# Side-chain replacements in a minibinder against a putative pterin-4-alpha-carbinolamine dehydratase

The binder covers a largely helical surface of its target, a putative pterin-4-alpha-carbinolamine dehydratase from a Gammaproteobacteria bacterium. Its first and fourth helices lie against a mixture of hydrophobic and polar side chains there. All structures and binding outcomes here are computed, not measured.

Target sequence: MMSNFAKKQCEAKTSLLTDDEINSHLKEISSEWQLAEDSKSISRSFKFKNYYETMSFVNVVAMVAHQQDHHPEIIINYNTCRVEFSTHSVGGLSLNDFICAARVDGTLNI

Starting binder: SMKFIKKAIYAFAKIFSEIKGNDAFDDFKKMVKKGFNKKTATKFLKKQYKEVKKYDDPMAEAAYNFIDNVLKILELEEQ

Backbone model:
């Protein structure tokens, strides 16, 4: 129940995606990921019952980020978490962002 | 929320074993086969604490924090 991207590894040498590639890759991850208006990032918000569930999820995401050496922006509230991926070295979205989004999707089947 | 706990521990065990090459995911599968409940999940997580103590890197910090938060969720389950 994981996309093909969830099986891939992030690579330090990567390139900026075209709009066509972005649109294609969006179909391979949860429809809850939102493309930013400038097409330079993707984000998803997660809701939980309490702070303990929220932080449990946050720490799994942190483990994914360390494993893949590709780190999101994470905004944490009491029972919500917003995760945003982008690739600063290419000035927008790379395949790494979609690999990590797919891996996050697989953590809780959200 | 035992369903959340099981999914969270699955994700933790899979990635921890992938990063460190340890038995965490095999141990998770054995636990589920024996029966997933508060007692077995607590025992599993306490074993993983001992394994995490072998490391001193940012992944270990995330693993410690994950385990602490899930143990607190399990403590709140009715006894």
């Amino acid at each position: 129940m994981m996309s093909n991207f969830a099986k891939k590894q992030c690579e330090a040498k990567t390139s900026l995606l075209t709009d066509d590639e972005i649109n294609s890759h969006l179909k391979e991850i949860s429809s809850e990921w939102q493309l930013a208006e400038d097409s330079k990032s993707i984000s998803r918000s997660f809701k939980f019952k309490n702070y303990y569930e929220t932080m449990s999820f946050v720490n799994v995401v942190a483990m994914v980020a360390h494993q893949q050496d590709h780190h999101p922006e994470i905004i944490i509230n009491y029972n919500t978490c917003r995760v945003e991926f982008s690739t600063h070295s290419v000035g927008g979205l790379s395949l790494n962002d979609f690999i990590c989004a797919a891996r996050v999707d697989g953590t809780l089947n959200i | 929320s035992m369903k959340f706990i099981k999914k969270a521990i699955y994700a933790f065990a899979k990635i921890f074993s992938e990063i460190k090459g340890n038995d965490a995911f095999d141990d998770f599968k054995k636990m589920v086969k024996k029966g997933f409940n508060k007692k077995t999940a607590t025992k599993f997580l306490k074993k993983q604490y001992k394994e995490v103590k072998k490391y001193d890197d940012p992944m270990a910090e995330a693993a410690y924090n994950f385990i602490d938060n899930v143990l607190k969720i399990l403590e709140l389950e009715e006894q």

Each mutant is made from, and compared with, the current lead, initially the starting binder. Replacements are always in the binder.

Mutant 1. Pro58→Gly removes a ring in helix 4 that rests against target His66. The replacement is predicted to be harmless, and the lead is unchanged. Glycine scarcely reaches the histidine, but binder Ile19 and Met59 now pack against it, perhaps compensating.

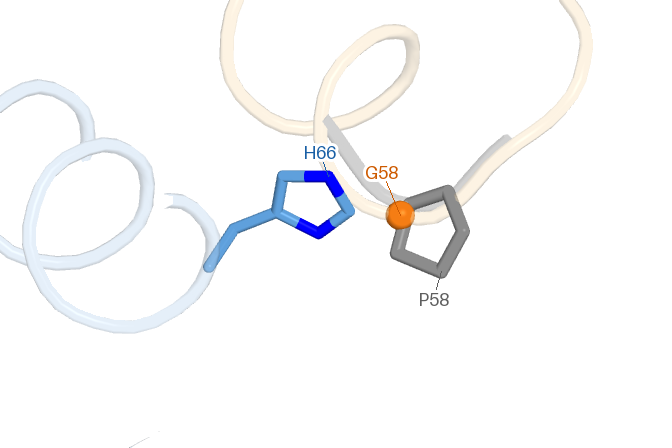
Pro58→Gly beside target His66, with the old side chain gray, the new one orange and target residues blue. The close-ups each come from a single predicted structure, whose polar contacts are dashed; the discussion ignores those that don't recur across predictions.

Mutant 2. Ile19→Thr alters a helix 1 residue that packs against target Gln67. The mutant is predicted to bind better and becomes the current lead. Threonine only grazes Gln67, while contacts shift elsewhere, with binder Phe66 gaining target Asn59 and binder Lys7 losing target Leu108. A small polar residue may suit this polar edge, although the contacts give no clear explanation.

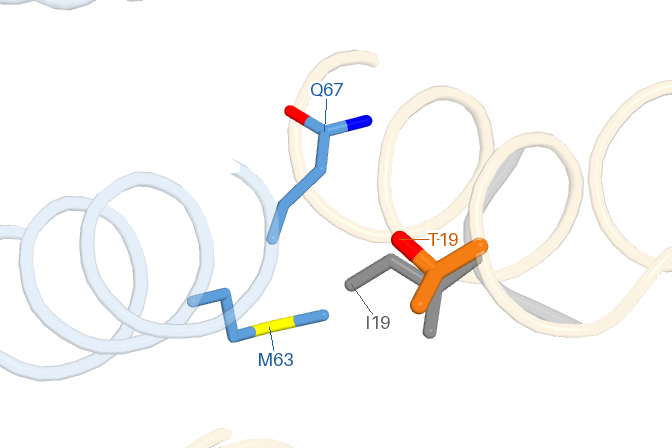
Ile19→Thr with target Met63 and Gln67.

Mutant 3. Ser1→Arg replaces the terminal residue, whose backbone hydrogen-bonds to target Glu53. This mutant underperforms in silico and is set aside. The bond disappears, and the arginine lies near target Lys49, where two positive charges probably repel.

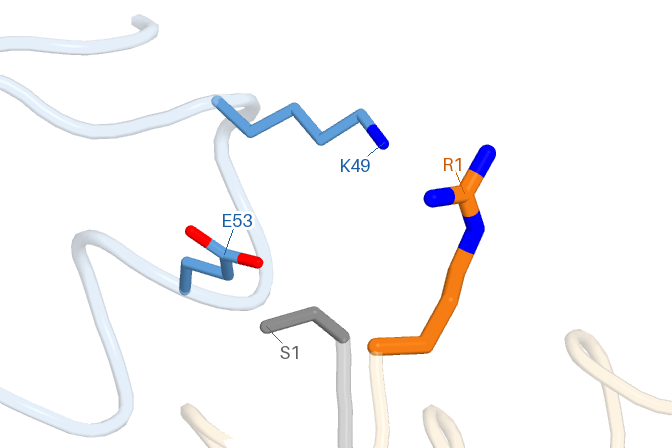
Ser1→Arg with target Lys49 and Glu53.

Mutant 4. In Phe16→Trp/Pro58→Asp/Met59→Tyr, the original phenylalanine brushes target Met63, the proline meets His66, and the methionine packs against both. Predicted binding is far worse, so none is kept. The new residues have the same partners, though binder Ile15 loses target Gln67. Added bulk or the new charge could be responsible, but no single replacement can be blamed.

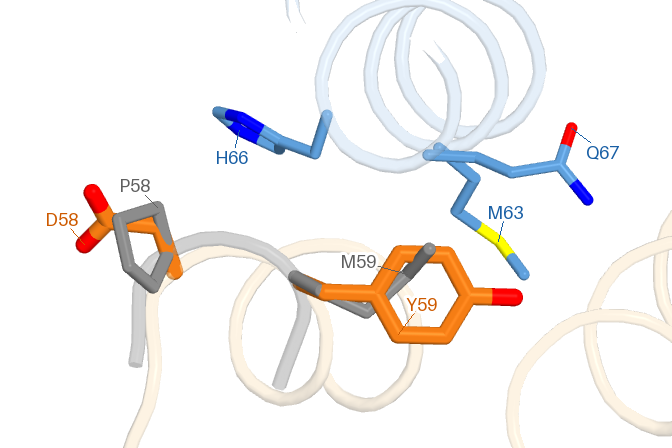
Met59→Tyr and Pro58→Asp with target Met63, His66 and Gln67.

Mutant 5. Ala11→Ile enlarges a helix 1 residue that sits against target Thr107. It is predicted to be very harmful and is dropped. Isoleucine additionally reaches target Val60 and Gly106, but binder Asn69 loses its hydrogen bond to target Ser56. The branched side chain probably wedges into a space suited to a methyl group, so extra contacts need not mean a better fit.

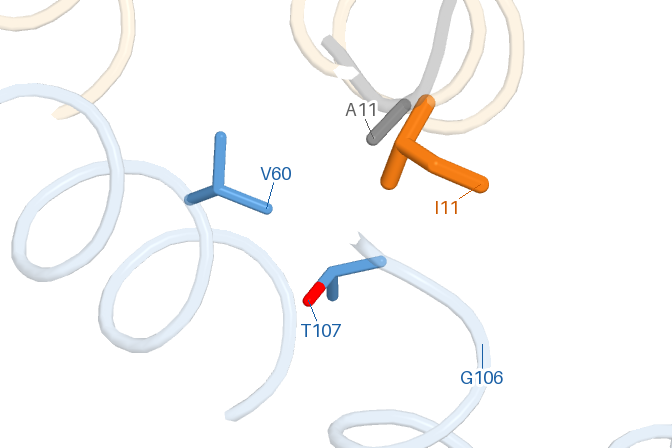
Ala11→Ile with target Val60, Gly106 and Thr107.

Mutant 6. Lys7→Glu reverses the charge of a helix 1 residue lying against target Ile110. The mutant performs about equally in silico, and the lead stands. Glutamate keeps the contact, which suggests that packing here does not depend on a positive charge.

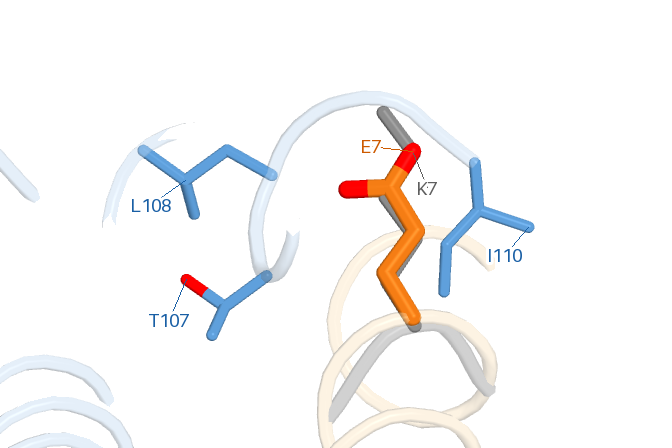
Lys7→Glu with target Thr107, Leu108 and Ile110.

Mutant 7. Thr19→Arg puts a long, charged side chain where threonine lightly touches target Gln67. The mutant is predicted to bind worse, and threonine stays. Arginine merely skims target His66 and Gln67, apparently gaining no partner to justify its size and charge.

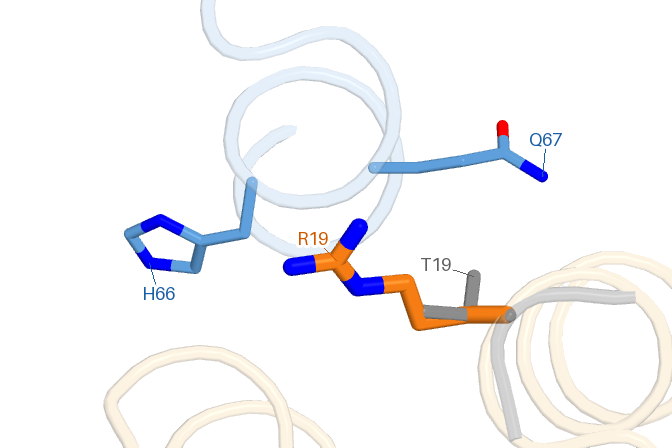
Thr19→Arg with target His66 and Gln67.

Mutant 8. Ser1→Asn again replaces the residue whose backbone bonds to target Glu53. Predicted binding is essentially unchanged, and serine is retained. Asparagine makes no lasting target contact, so the bond seems dispensable. This points to charge as the likelier problem with arginine in mutant 3.

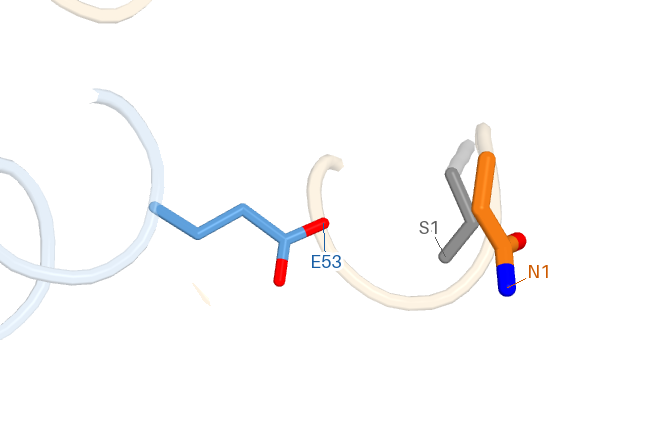
Ser1→Asn beside target Glu53.

Mutant 9. Ile15→Leu/Thr19→Ile/Pro58→Ala changes an isoleucine packed against target Met63 and Gln67, the threonine near Gln67, and the proline on His66. Together they are predicted to be harmless, leaving the lead in place. Leucine contacts target Met63 and Val64, isoleucine packs on Gln67, and alanine keeps His66. Since mutant 2 favors threonine at position 19, the other replacements may offset its loss.

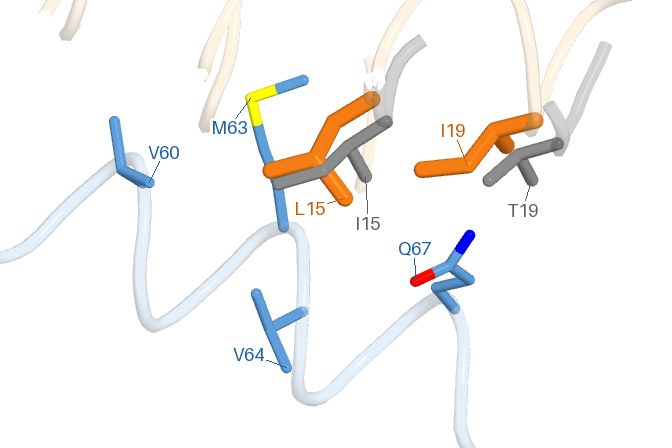
Ile15→Leu and Thr19→Ile with target Val60, Met63, Val64 and Gln67.

Mutant 10. Leu76→Ile moves the branch point of a side chain that meets target Tyr52 near the end of helix 4. The mutant matches the lead in silico without displacing it. Isoleucine also packs against the aromatic ring, which seems to accept either hydrophobic shape.

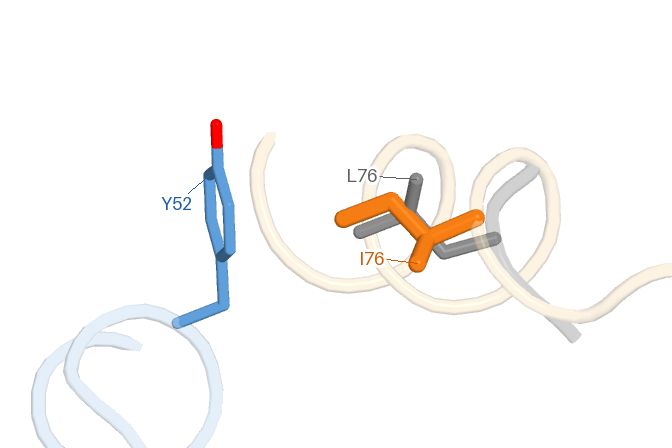
Leu76→Ile beside target Tyr52.

Mutant 11. Phe66→Asn removes a helix 4 ring that spans target Ser56, Asn59 and Val60. The replacement is predicted to be harmful and is discarded. Asparagine hydrogen-bonds to target Ser56, while binder Asn69 loses its own bond to that serine. Exchanging one bond for another probably does nothing to repay the lost aromatic packing.

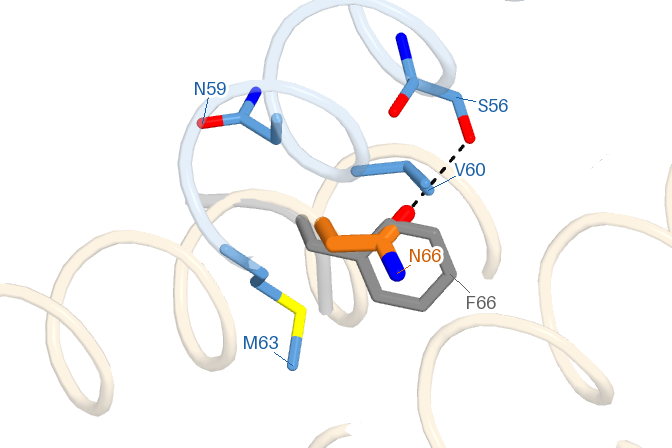
Phe66→Asn with target Ser56, Asn59, Val60 and Met63.

Mutant 12. Tyr10→Lys/Phe12→Leu/Lys72→Ala changes residues that rest on target Ile110, Met63 and Tyr52, respectively. The combination underperforms badly in silico and is not kept. Lys10 has no stable target contact, whereas Leu12 and Ala72 keep their partners with smaller side chains. Reduced hydrophobic coverage is a plausible cause, though the three effects cannot be separated.

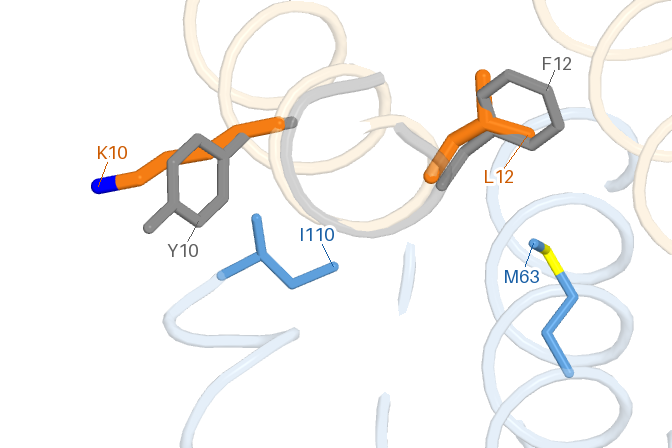
Phe12→Leu and Tyr10→Lys with target Met63 and Ile110.

Mutant 13. Ile15→Met/Met59→Glu/Ile73→Val alters the isoleucine on target Met63 and Gln67, the methionine on Met63 and His66, and the isoleucine on Tyr52. The mutant is predicted to bind far worse and is dropped. Its position on the target is too uncertain to assign contacts. A charge beside hydrophobic target Met63 could be costly, but the other replacements may also contribute.

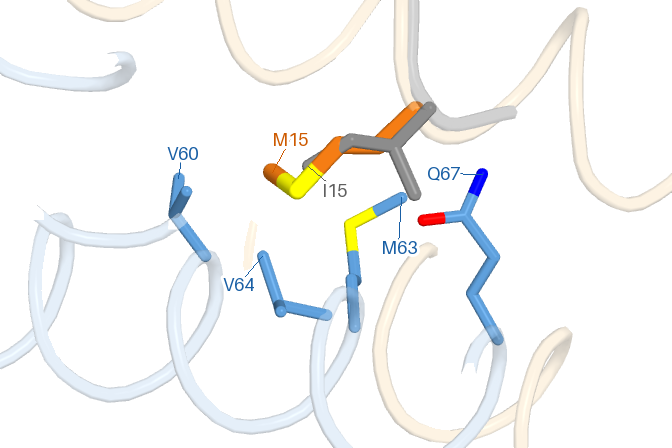
Ile15→Met, laid onto the current lead's pose, with target Val60, Met63, Val64 and Gln67.

Mutant 14. Lys7→Asp puts a short acidic residue where lysine contacts target Ile110. This is predicted to be harmless, and lysine remains in the lead. Aspartate preserves the contact, as glutamate did, suggesting tolerance of both length and charge.

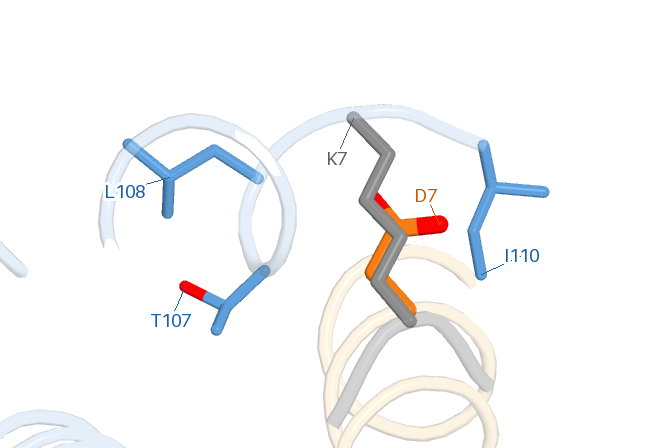
Lys7→Asp with target Thr107, Leu108 and Ile110.

Mutant 15. Lys6→Phe/Ile15→Leu/Met59→Phe changes a lysine that brushes target Ile110, the isoleucine on Met63 and Gln67, and the methionine on Met63 and His66. The mutant outperforms the current lead in silico, and all three replacements are carried forward. Phe6 has no consistent target contact, Leu15 packs on target Met63 and Val64, and Phe59 spans Met63, His66 and Gln67. Fuller hydrophobic packing around target Met63 may explain the gain, but no replacement is tested alone.

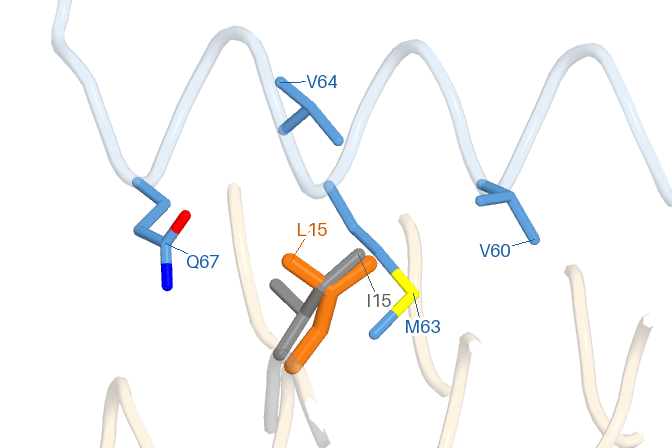
Ile15→Leu with target Val60, Met63, Val64 and Gln67.

Mutant 16. Ala8→Leu extends a helix 1 residue that only just reaches target Val60. The replacement is predicted to be helpful, giving a new lead. Leucine packs against target Phe57, although binder Ser1 loses its bond to target Glu53 and binder Phe4 leaves target Ser56. Unlike position 11, this site seems to have unfilled hydrophobic space.

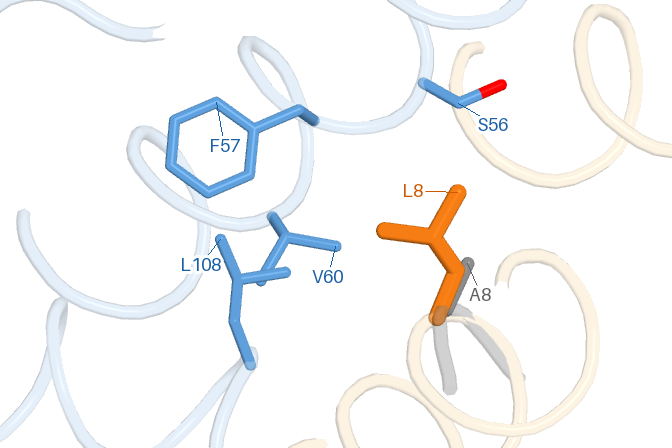
Ala8→Leu with target Ser56, Phe57, Val60 and Leu108.

Mutant 17. Phe66→Gln puts an amide in place of the ring now covering target Ser56 and Val60. The mutant is predicted to bind worse, so phenylalanine stays. Glutamine packs against target Ser56 and Asn59, hydrogen-bonding to the backbone of the first and also to the second, but leaves Val60. As with asparagine, polar bonds appear to be a poor substitute for hydrophobic coverage.

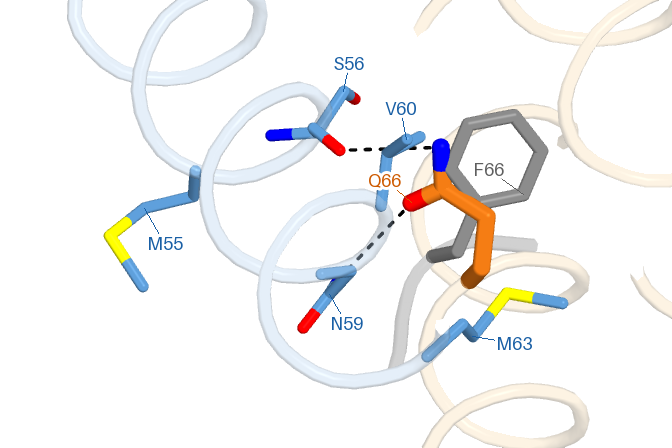
Phe66→Gln with target Met55, Ser56, Asn59, Val60 and Met63.

Mutant 18. Glu18→Ser shortens a helix 1 residue that hydrogen-bonds to target Gln67. Predicted binding is about the same, and the lead is unchanged. Serine also makes the bond, so a charge is apparently unnecessary.

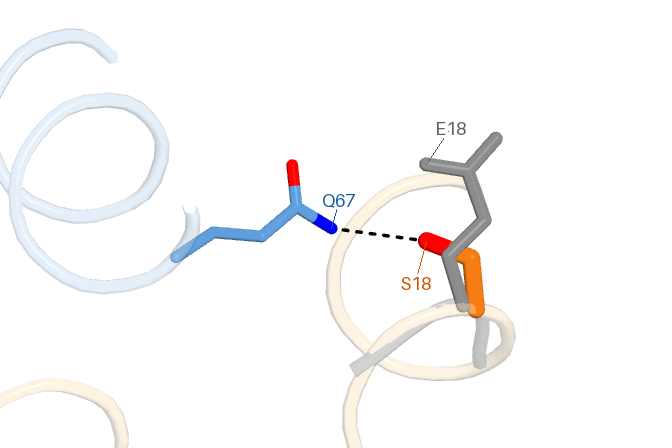
Glu18→Ser beside target Gln67.

The best design overall is mutant 16, which carries Lys6→Phe/Ala8→Leu/Ile15→Leu/Ile19→Thr/Met59→Phe and is predicted to bind far better than the starting binder. In its confidently modelled interface, binder Phe6 reaches target Ile110 and binder Thr19 hydrogen-bonds to target Gln67.

Final binder: SMKFIFKLIYAFAKLFSETKGNDAFDDFKKMVKKGFNKKTATKFLKKQYKEVKKYDDPFAEAAYNFIDNVLKILELEEQ

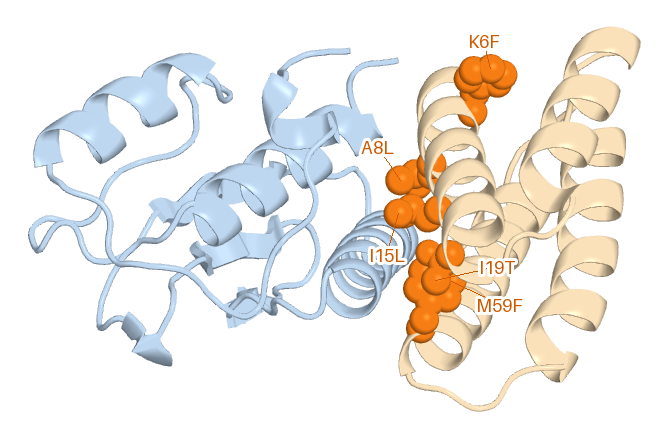
The final complex, with the target pale blue, the binder pale orange and side chains that differ from the start as orange spheres.

The predictions favor hydrophobic coverage of the target helix running from Tyr52 to Gln67. Binder Leu8 meets target Phe57, and binder Phe66 covers target Ser56 and Val60. Binder Phe12, Leu15 and Phe59 gather around target Met63, though their individual contributions are unresolved. Binder Lys72, Ile73 and leucine or isoleucine at 76 pack against target Tyr52. Toward the target's C terminus, alanine is favored at binder position 11 against target Thr107, while binder Tyr10 rests on target Ile110.

Beside target Gln67, the predictions favor small, polar threonine at binder position 19 and accept glutamate or serine at 18. Position 7 tolerates either charge, and position 58 tolerates glycine. They disfavor branched bulk at 11, amides in place of the ring at 66, arginine at 19, and a positively charged side chain at 1, near target Lys49.